Target, a DUF5655 domain-containing protein from a Bacillota bacterium: MDWYFTGSEWALPLFEAARQAILEAAGPGGSMTVQKTQIAFRIGPPGGCRPLQFAFLWLPRDGRRLPRAEGRPQRYLALTFGLGRREENPRIAAASEPYPGRFTHHMPLGAPSDLDETVRSWLREAAVFAVEKQRRRK

Starting binder: SAMEAMEEFLIKMLEEVSEDEDNDLTIDFMYEQYQRARAQGPRTRRARRLLRRLRRLLRRKRREAARRNQ

A model of the two together, with the target as the first chain:
Amino acid sequence: MDWYFTGSEWALPLFEAARQAILEAAGPGGSMTVQKTQIAFRIGPPGGCRPLQFAFLWLPRDGRRLPRAEGRPQRYLALTFGLGRREENPRIAAASEPYPGRFTHHMPLGAPSDLDETVRSWLREAAVFAVEKQRRRK
Amino acid sequence: SAMEAMEEFLIKMLEEVSEDEDNDLTIDFMYEQYQRARAQGPRTRRARRLLRRLRRLLRRKRREAARRNQ
Repeated sequence: MDWYFTGSEWALPLFEAARQAILEAAGPGGSMTVQKTQIAFRIGPPGGCRPLQFAFLWLPRDGRRLPRAEGRPQRYLALTFGLGRREENPRIAAASEPYPGRFTHHMPLGAPSDLDETVRSWLREAAVFAVEKQRRRK
Repeated sequence: SAMEAMEEFLIKMLEEVSEDEDNDLTIDFMYEQYQRARAQGPRTRRARRLLRRLRRLLRRKRREAARRNQ
């Protein structure tokens, strides 16, 4: 677990807060996979479908950064999640529609308190969307 | 250059995507980043080469995801 944050140990308390909020949004079947470039989160839907990705965390390194905006933290952990709609909240640093009806949203997390009810509500919506998106496929 | 570094990162990210798991959100993110890089326009031969490699890898991963989700 800790190897992803080697050299960025400042982010560990923030990651723990984010992990708790994201897994809470997924419920009992939620899971986390640590990769070299990201930490991916999935929801385990009823009915035996494989777990479905709805969010991931990543550190701004190796040339990857969120757009700068007034008030963005100097150091942050990035959160990406998918919705079936475009969220316009100013806390969203970037959003796009890379596939019809699927909107990616990216926001910086600078402190554990950023995992507030607004963000938690988006994470719950993202988890639900992942399941609904799968059920609408052929 | 900064574009080359981003393209190298994106290739690494796509290569670690496992066929055994759902990665639709990550693949959507990668398509978004690929489109941004293409729109910016590569300025060096290396950046153009990396962008072509990224396009091929991304297309393959999207096909694999489509088969898995059927």

The site is a stretch of target strands and their surrounding loops. The binder's first helix lies along target Q35, K36, T37 and R64, and the acidic loop after it meets target R42 and Q53. The second helix sits against the strands carrying F56, T80 and H106, and the end of the third reaches target R50 and R137. All structures and binding outcomes here come from computation, not experiment. Each variant is compared with the parent sequence, the best design up to that point.

E16N+E32Q is predicted to weaken binding greatly, and the variant has no reliable bound pose. In the parent, binder E16 in the first helix hydrogen bonds to target Q35, K36 and T37, while E32 in the second hydrogen bonds to target S96, T104 and H106. Both mutations replace a carboxylate with a neutral amide, and this variant cannot separate their effects.

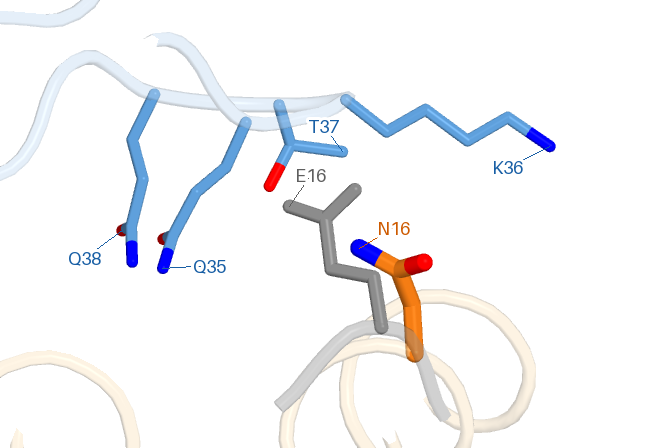
E16N near target Q35, K36, T37 and Q38, with the old side chain gray, the new one orange and target residues blue. The close-ups each come from a single predicted structure, whose polar contacts are dashed; a bond that most other predictions lack is treated as absent in the text.

N23D lowers predicted affinity. This binder loop residue trades a hydrogen bond with target R42 for a salt bridge and also rests against target Q53. Salt bridges appear along the first helix too, but binder M6 loses target R64, and M13 loses target T37 and Q38. The added charge pairs apparently do not make up for that packing.

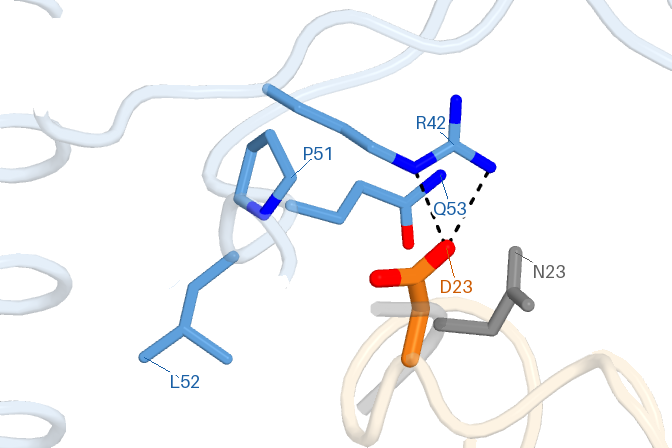
N23D beside target R42, P51, L52 and Q53.

L25T is predicted to be very harmful. Binder L25, near the start of the second helix, nestles among target Q53, F54, A55, F56, T80 and F81, and its backbone hydrogen bonds to Q53. With threonine, no dependable complex is obtained. A shorter, polar, β-branched side chain probably fills this largely hydrophobic pocket poorly.

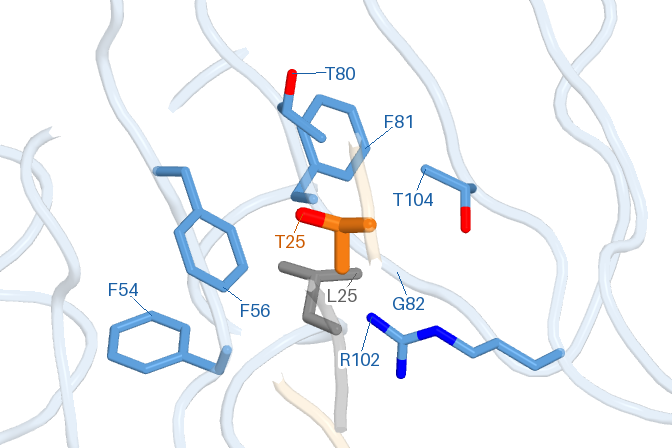
L25T among target F54, F56, T80, F81, G82, R102 and T104.

With I27P, predicted affinity is far lower and the binder's placement becomes uncertain. Binder I27 has no consistent contact with the target, but it lies in the second helix between T26 and D28, which both do. Proline lacks a backbone NH and restricts the chain, so it may distort the turn that positions these neighbors.

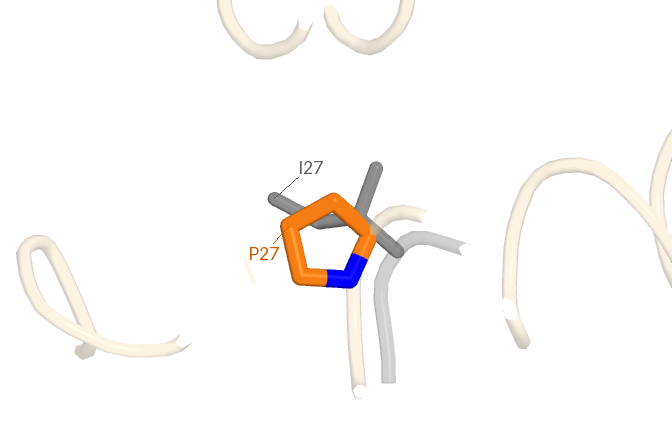
I27P, with no target residue close enough to draw.

E21Y+L25I is predicted to weaken binding severely, again leaving no trustworthy pose. Tyrosine cannot keep the salt bridge between binder loop residue E21 and target R42. Isoleucine retains the size and hydrophobicity of binder L25 but branches closer to the backbone, which may not suit the pocket. Either mutation, or both, could be responsible.

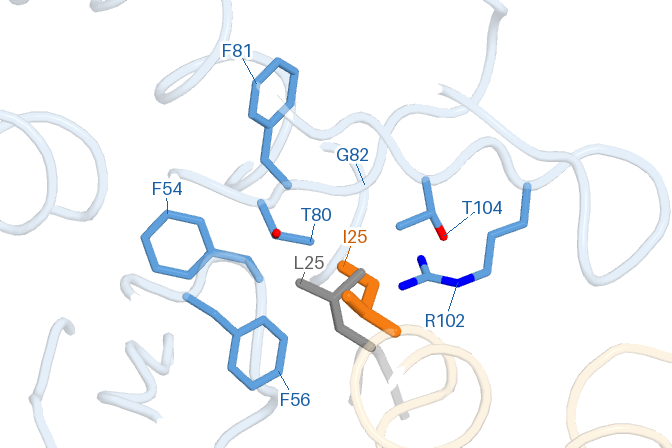
L25I among target F54, F56, T80, F81, G82, R102 and T104.

L25A is also predicted to be strongly harmful, and the complex cannot be modelled with confidence. Alanine is nonpolar and favors helices, so polarity and β-branching cannot be the whole problem at binder position 25. A methyl group probably leaves empty the space that leucine fills between target F56, T80 and F81.

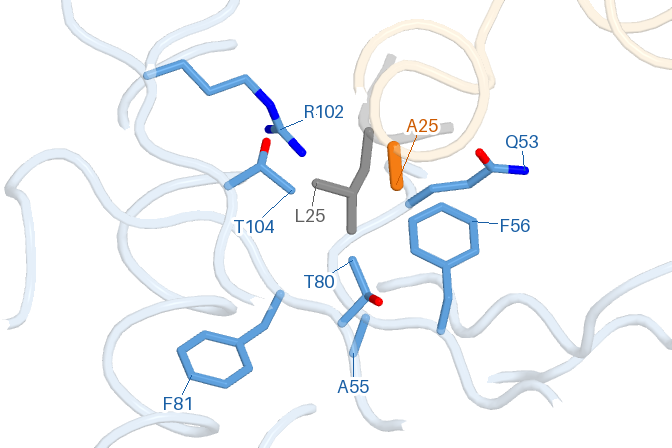
L25A near target Q53, A55, F56, T80, F81, R102 and T104.

For D20Y+R68Y, predicted affinity falls sharply. Binder D20, in the loop, had no lasting target contact, whereas Y20 lies against target Q35 and hydrogen bonds to it. In the third helix, Y68 removes the like-charge approach of binder R68 to target R50 and only grazes target R136. However, the pose shifts, with binder M6 leaving target R64 and both F9 and M13 leaving target T37. Those losses may outweigh the local gains, though neither tyrosine can be singled out.

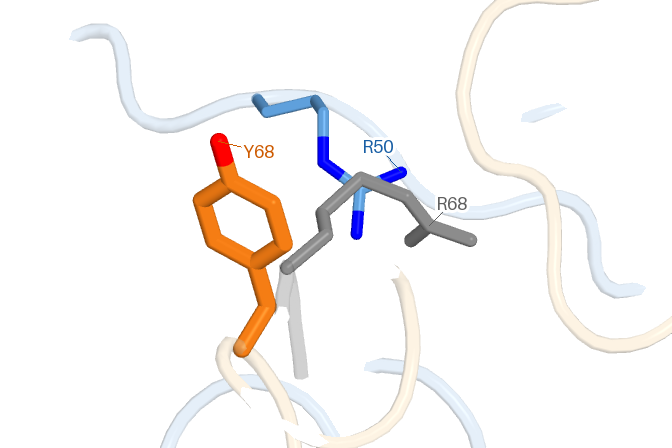
R68Y near target R50, with the old binder laid onto the new pose.

V17L+A65M is predicted to weaken binding. Binder position 17, just after the first helix, makes no sustained target contact as either valine or leucine. M65 extends from the third helix to target Y99 and R102, which alanine did not reach. The first helix gains salt bridges but loses the same M6 and M13 packing as with N23D, again suggesting a poor exchange. The contribution of each mutation is unresolved.

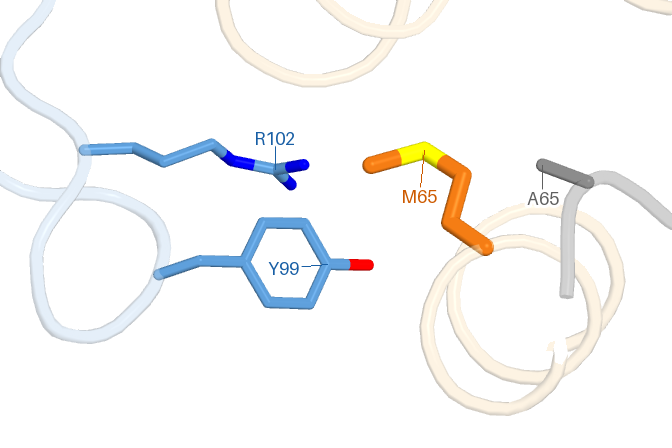
A65M against target Y99 and R102.

L25W is predicted to be highly harmful and yields no credible pose. Tryptophan offers more hydrophobic surface than binder L25, but its rigid indole is probably too bulky for the pocket beside target F54 and F56. With the smaller replacements, this points to a need for a close match in size and shape.

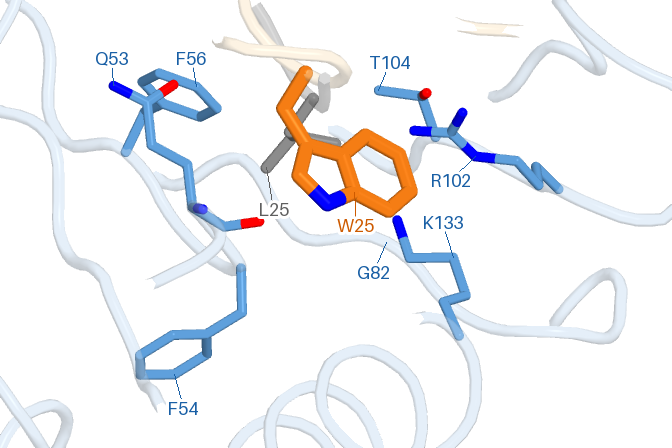
L25W among target Q53, F54, F56, G82, R102, T104 and K133.

R68T gives much lower predicted affinity. Threonine at the end of the binder's third helix ends the like-charge approach to target R50 and packs against target R136 and R137. Elsewhere, binder D24 loses its salt bridge to target R137, L25 its backbone hydrogen bond to target Q53, and M13 its contact with target Q38. Both variants lacking R68 thus disturb other parts of the interface, so the arginine may help maintain the overall arrangement despite its charge.

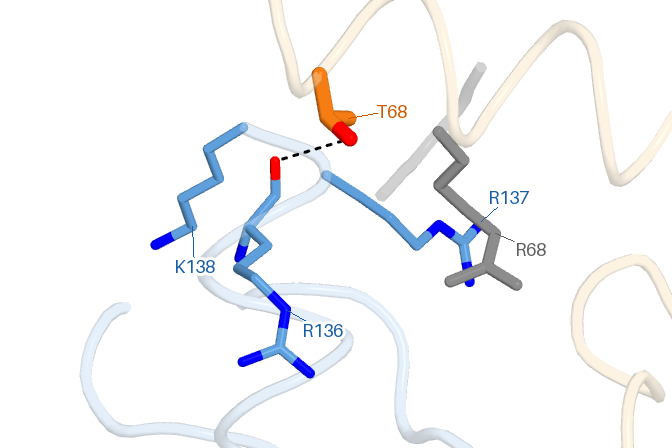
R68T near target R136, R137 and K138, with the old binder laid onto the new pose.

K12E+E19P is predicted to strengthen binding and becomes the parent sequence. In the binder's first helix, K12 only brushed target T37, while E12 packs against it and brings a negative charge near target K36. In the loop, E19 had marginal contact with target R50, and P19 has no regular partner. Better charge complementarity or a stiffer loop could explain the gain, but neither mutation is tested alone.

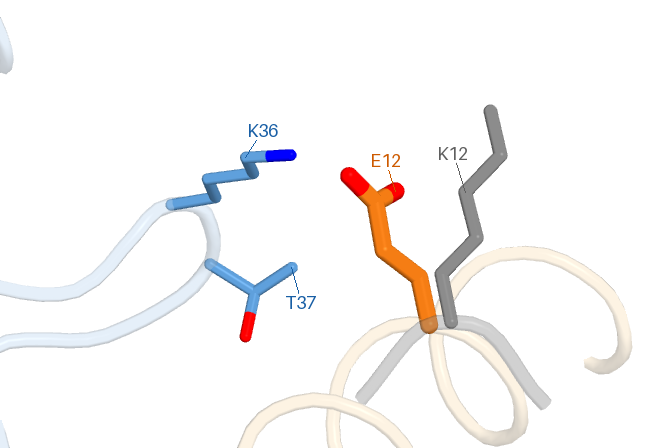
K12E beside target K36 and T37.

E12A+N23Q is predicted to be markedly harmful. Binder A12 gives up most of glutamate's contact with target T37. Q23, one methylene longer than asparagine, loses the hydrogen bond to target R42 and merely skims target Q35 and Q53. Its neighbor, binder D22, gains a salt bridge to target R137 but loses its bonds to target R42, R50 and Q53. A displaced loop is a plausible cause, although E12A may contribute.

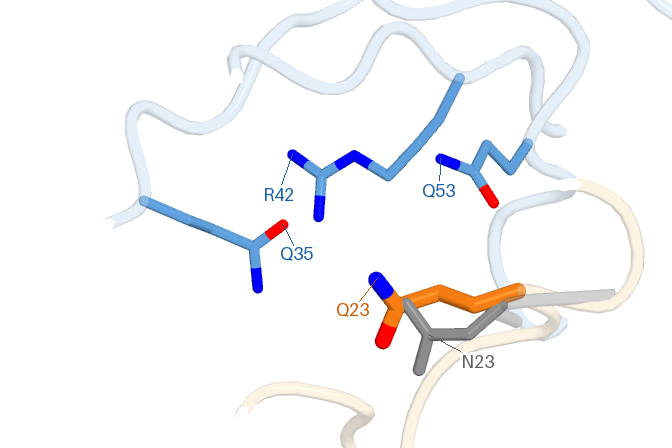
N23Q near target Q35, R42 and Q53.

With Q33M, predicted affinity is higher, and the mutation is carried forward. At this position in the binder's second helix, neither residue holds a steady target contact in this comparison, so the contacts do not explain the gain. Methionine is less polar than glutamine and may sit more comfortably at the edge of the interface near target H106.

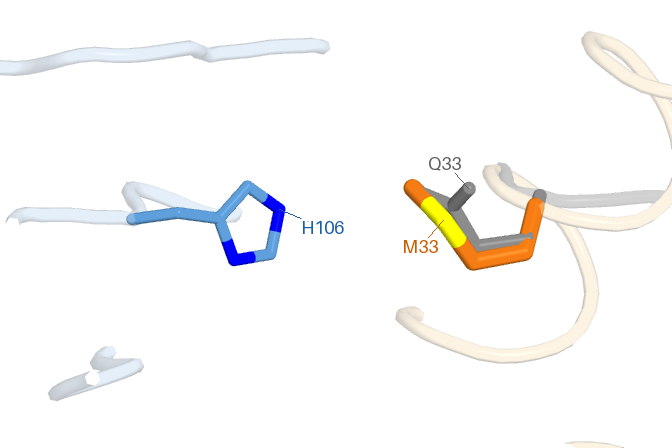
Q33M near target H106.

A37L is predicted to weaken binding. Neither side chain at this position, further along the binder's second helix, engages the target. Binder L25 gains contact with target T80 and binder R62 with target Y99, while E12 loses target T37. The larger residue may alter how the binder's helices fit together, but the contacts give no direct explanation.

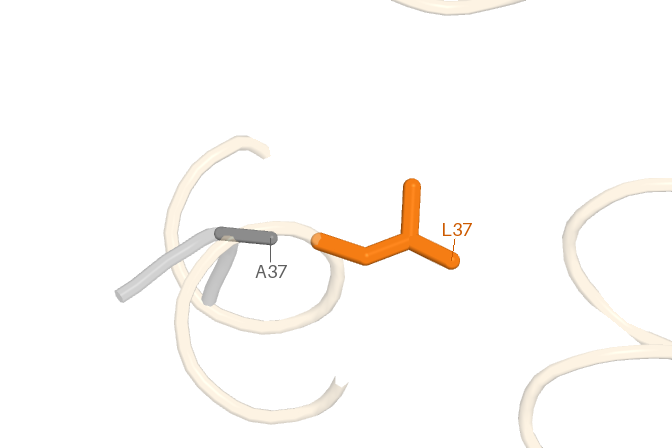
A37L, with no target residue close enough to draw.

M30A is predicted to be helpful and joins the parent sequence. Position 30, in the binder's second helix, has no persistent target contact before or after. The gains are in the first helix, where binder A5 now meets target G63 and M13 packs against target F56. Removing bulk within the binder may let that helix settle closer to the target.

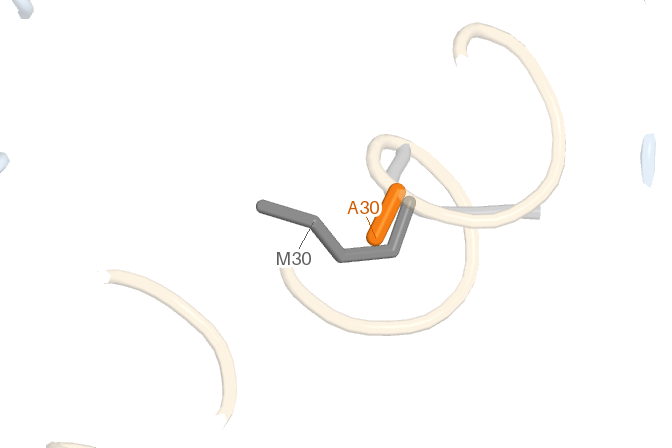
M30A, with no target residue close enough to draw.

R36Q is predicted to be harmless but brings no gain, and it is not kept. Binder R36, in the second helix, only lightly touches target P67 and A94, and the shorter glutamine loses even that. Binder M13 also slips off target F56. The arginine's charge and reach seem to matter little here.

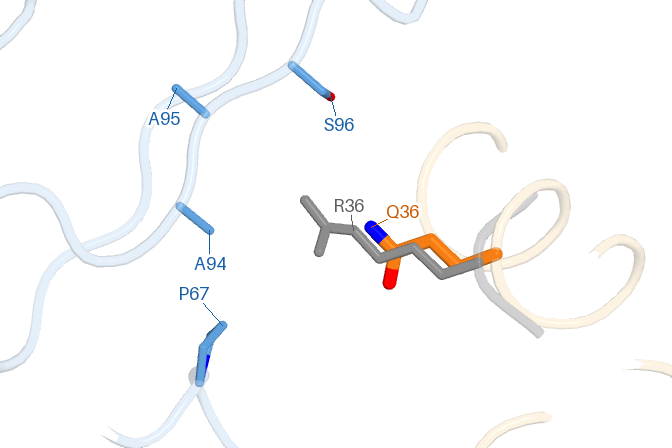
R36Q near target P67, A94, A95 and S96.

E12K+P19E, which restores two starting residues, makes predicted affinity much lower. In this parent, binder E12 just grazes target K36 and T37, and P19 target R50. K12 packs on target T37 and forms a salt bridge with target D62, while E19 has no stable partner. Further along the first helix, binder A5, M6 and F9 lose target G63, R64 and W58, respectively. Pairing with D62 may draw the helix away from its better packing, although loss of the proline could matter as much.

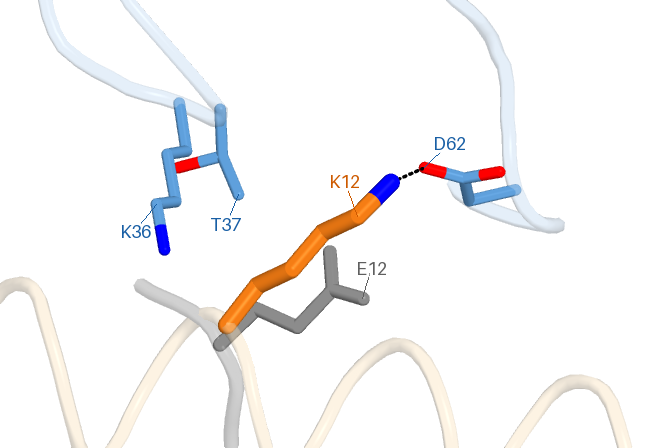
E12K near target K36, T37 and D62.

N69Q leaves predicted affinity about the same, and the parent stays as it is. Near the binder's C terminus, both residues lie against target R137 and hydrogen bond to it. The amide is conserved, and the end of the helix presumably has room for the extra methylene.

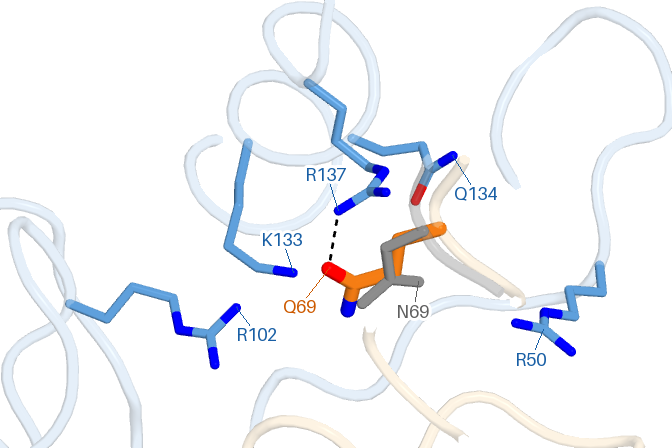
N69Q near target R50, R102, K133, Q134 and R137.

E16N on its own is predicted to be roughly neutral and is not adopted. Binder N16 keeps the backbone hydrogen bond to target Q35 but loses glutamate's packing and its hydrogen bonds to target K36 and T37. Binder E32 gains contact with target P98, and M13 loses target F56. Those E16 contacts therefore look dispensable in this parent. This casts suspicion on E32Q in the earlier E16N+E32Q variant, though the parent has since changed and E32Q is never isolated.

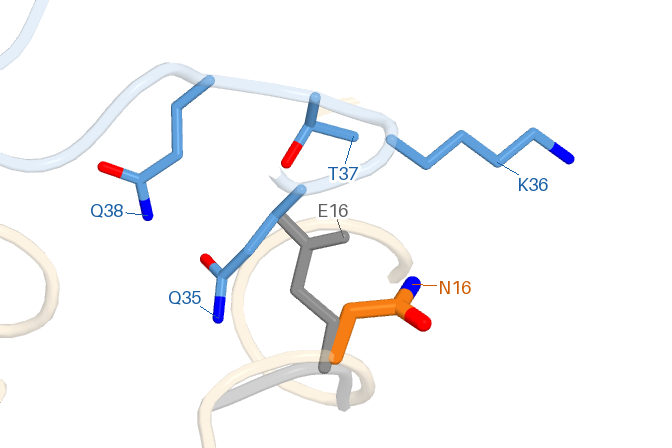
E16N beside target Q35, K36, T37 and Q38.

The best design carries K12E+E19P+M30A+Q33M. Its predicted affinity is far higher than that of the starting binder, and its interface is modelled with confidence. It preserves the central contacts, with binder F9 and F29 now also packing on target W58, and M33 on target H106.

Final binder: SAMEAMEEFLIEMLEEVSPDEDNDLTIDFAYEMYQRARAQGPRTRRARRLLRRLRRLLRRKRREAARRNQ

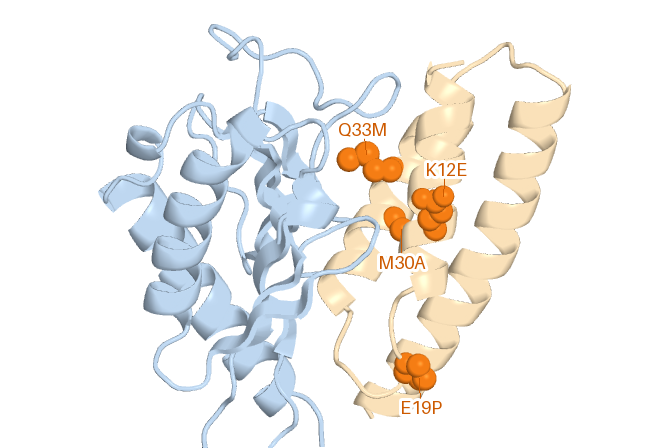
The final complex, with the target pale blue, the binder pale orange and side chains that differ from the start as orange spheres.

Above all, the predictions favor leucine at binder position 25, in the pocket formed by target Q53 to F56, T80 and F81. Smaller and bulkier replacements both lose the modelled pose. Around it, the favored design lays hydrophobic M6, F9, M13 and F29 against target T37, F56, W58 and R64. Variants that trade first-helix packing for peripheral salt bridges are predicted to bind more weakly.

The target's basic residues are matched by acidic binder side chains, with E21 at target R42, D24 at target R102, K133 and R137, and D28 at target R102, although none is tested alone. Binder T26 hydrogen bonds to target Q38 and Q53. The predictions prefer asparagine at binder position 23, even over an aspartate that forms a salt bridge, and arginine at 68, despite nearby target R50. They also suggest, less directly, keeping the carboxylate of binder E32 at target S96, T104 and H106.

The predicted gains come from the margins and the binder's own framework: E12 together with P19, a small residue at 30 and methionine at 33. Binder positions 16, 36 and 69 tolerate the amides tried. The predictions disfavor proline at 27, leucine at 37, and new contacts at the edge of the site that come at the expense of the established packing.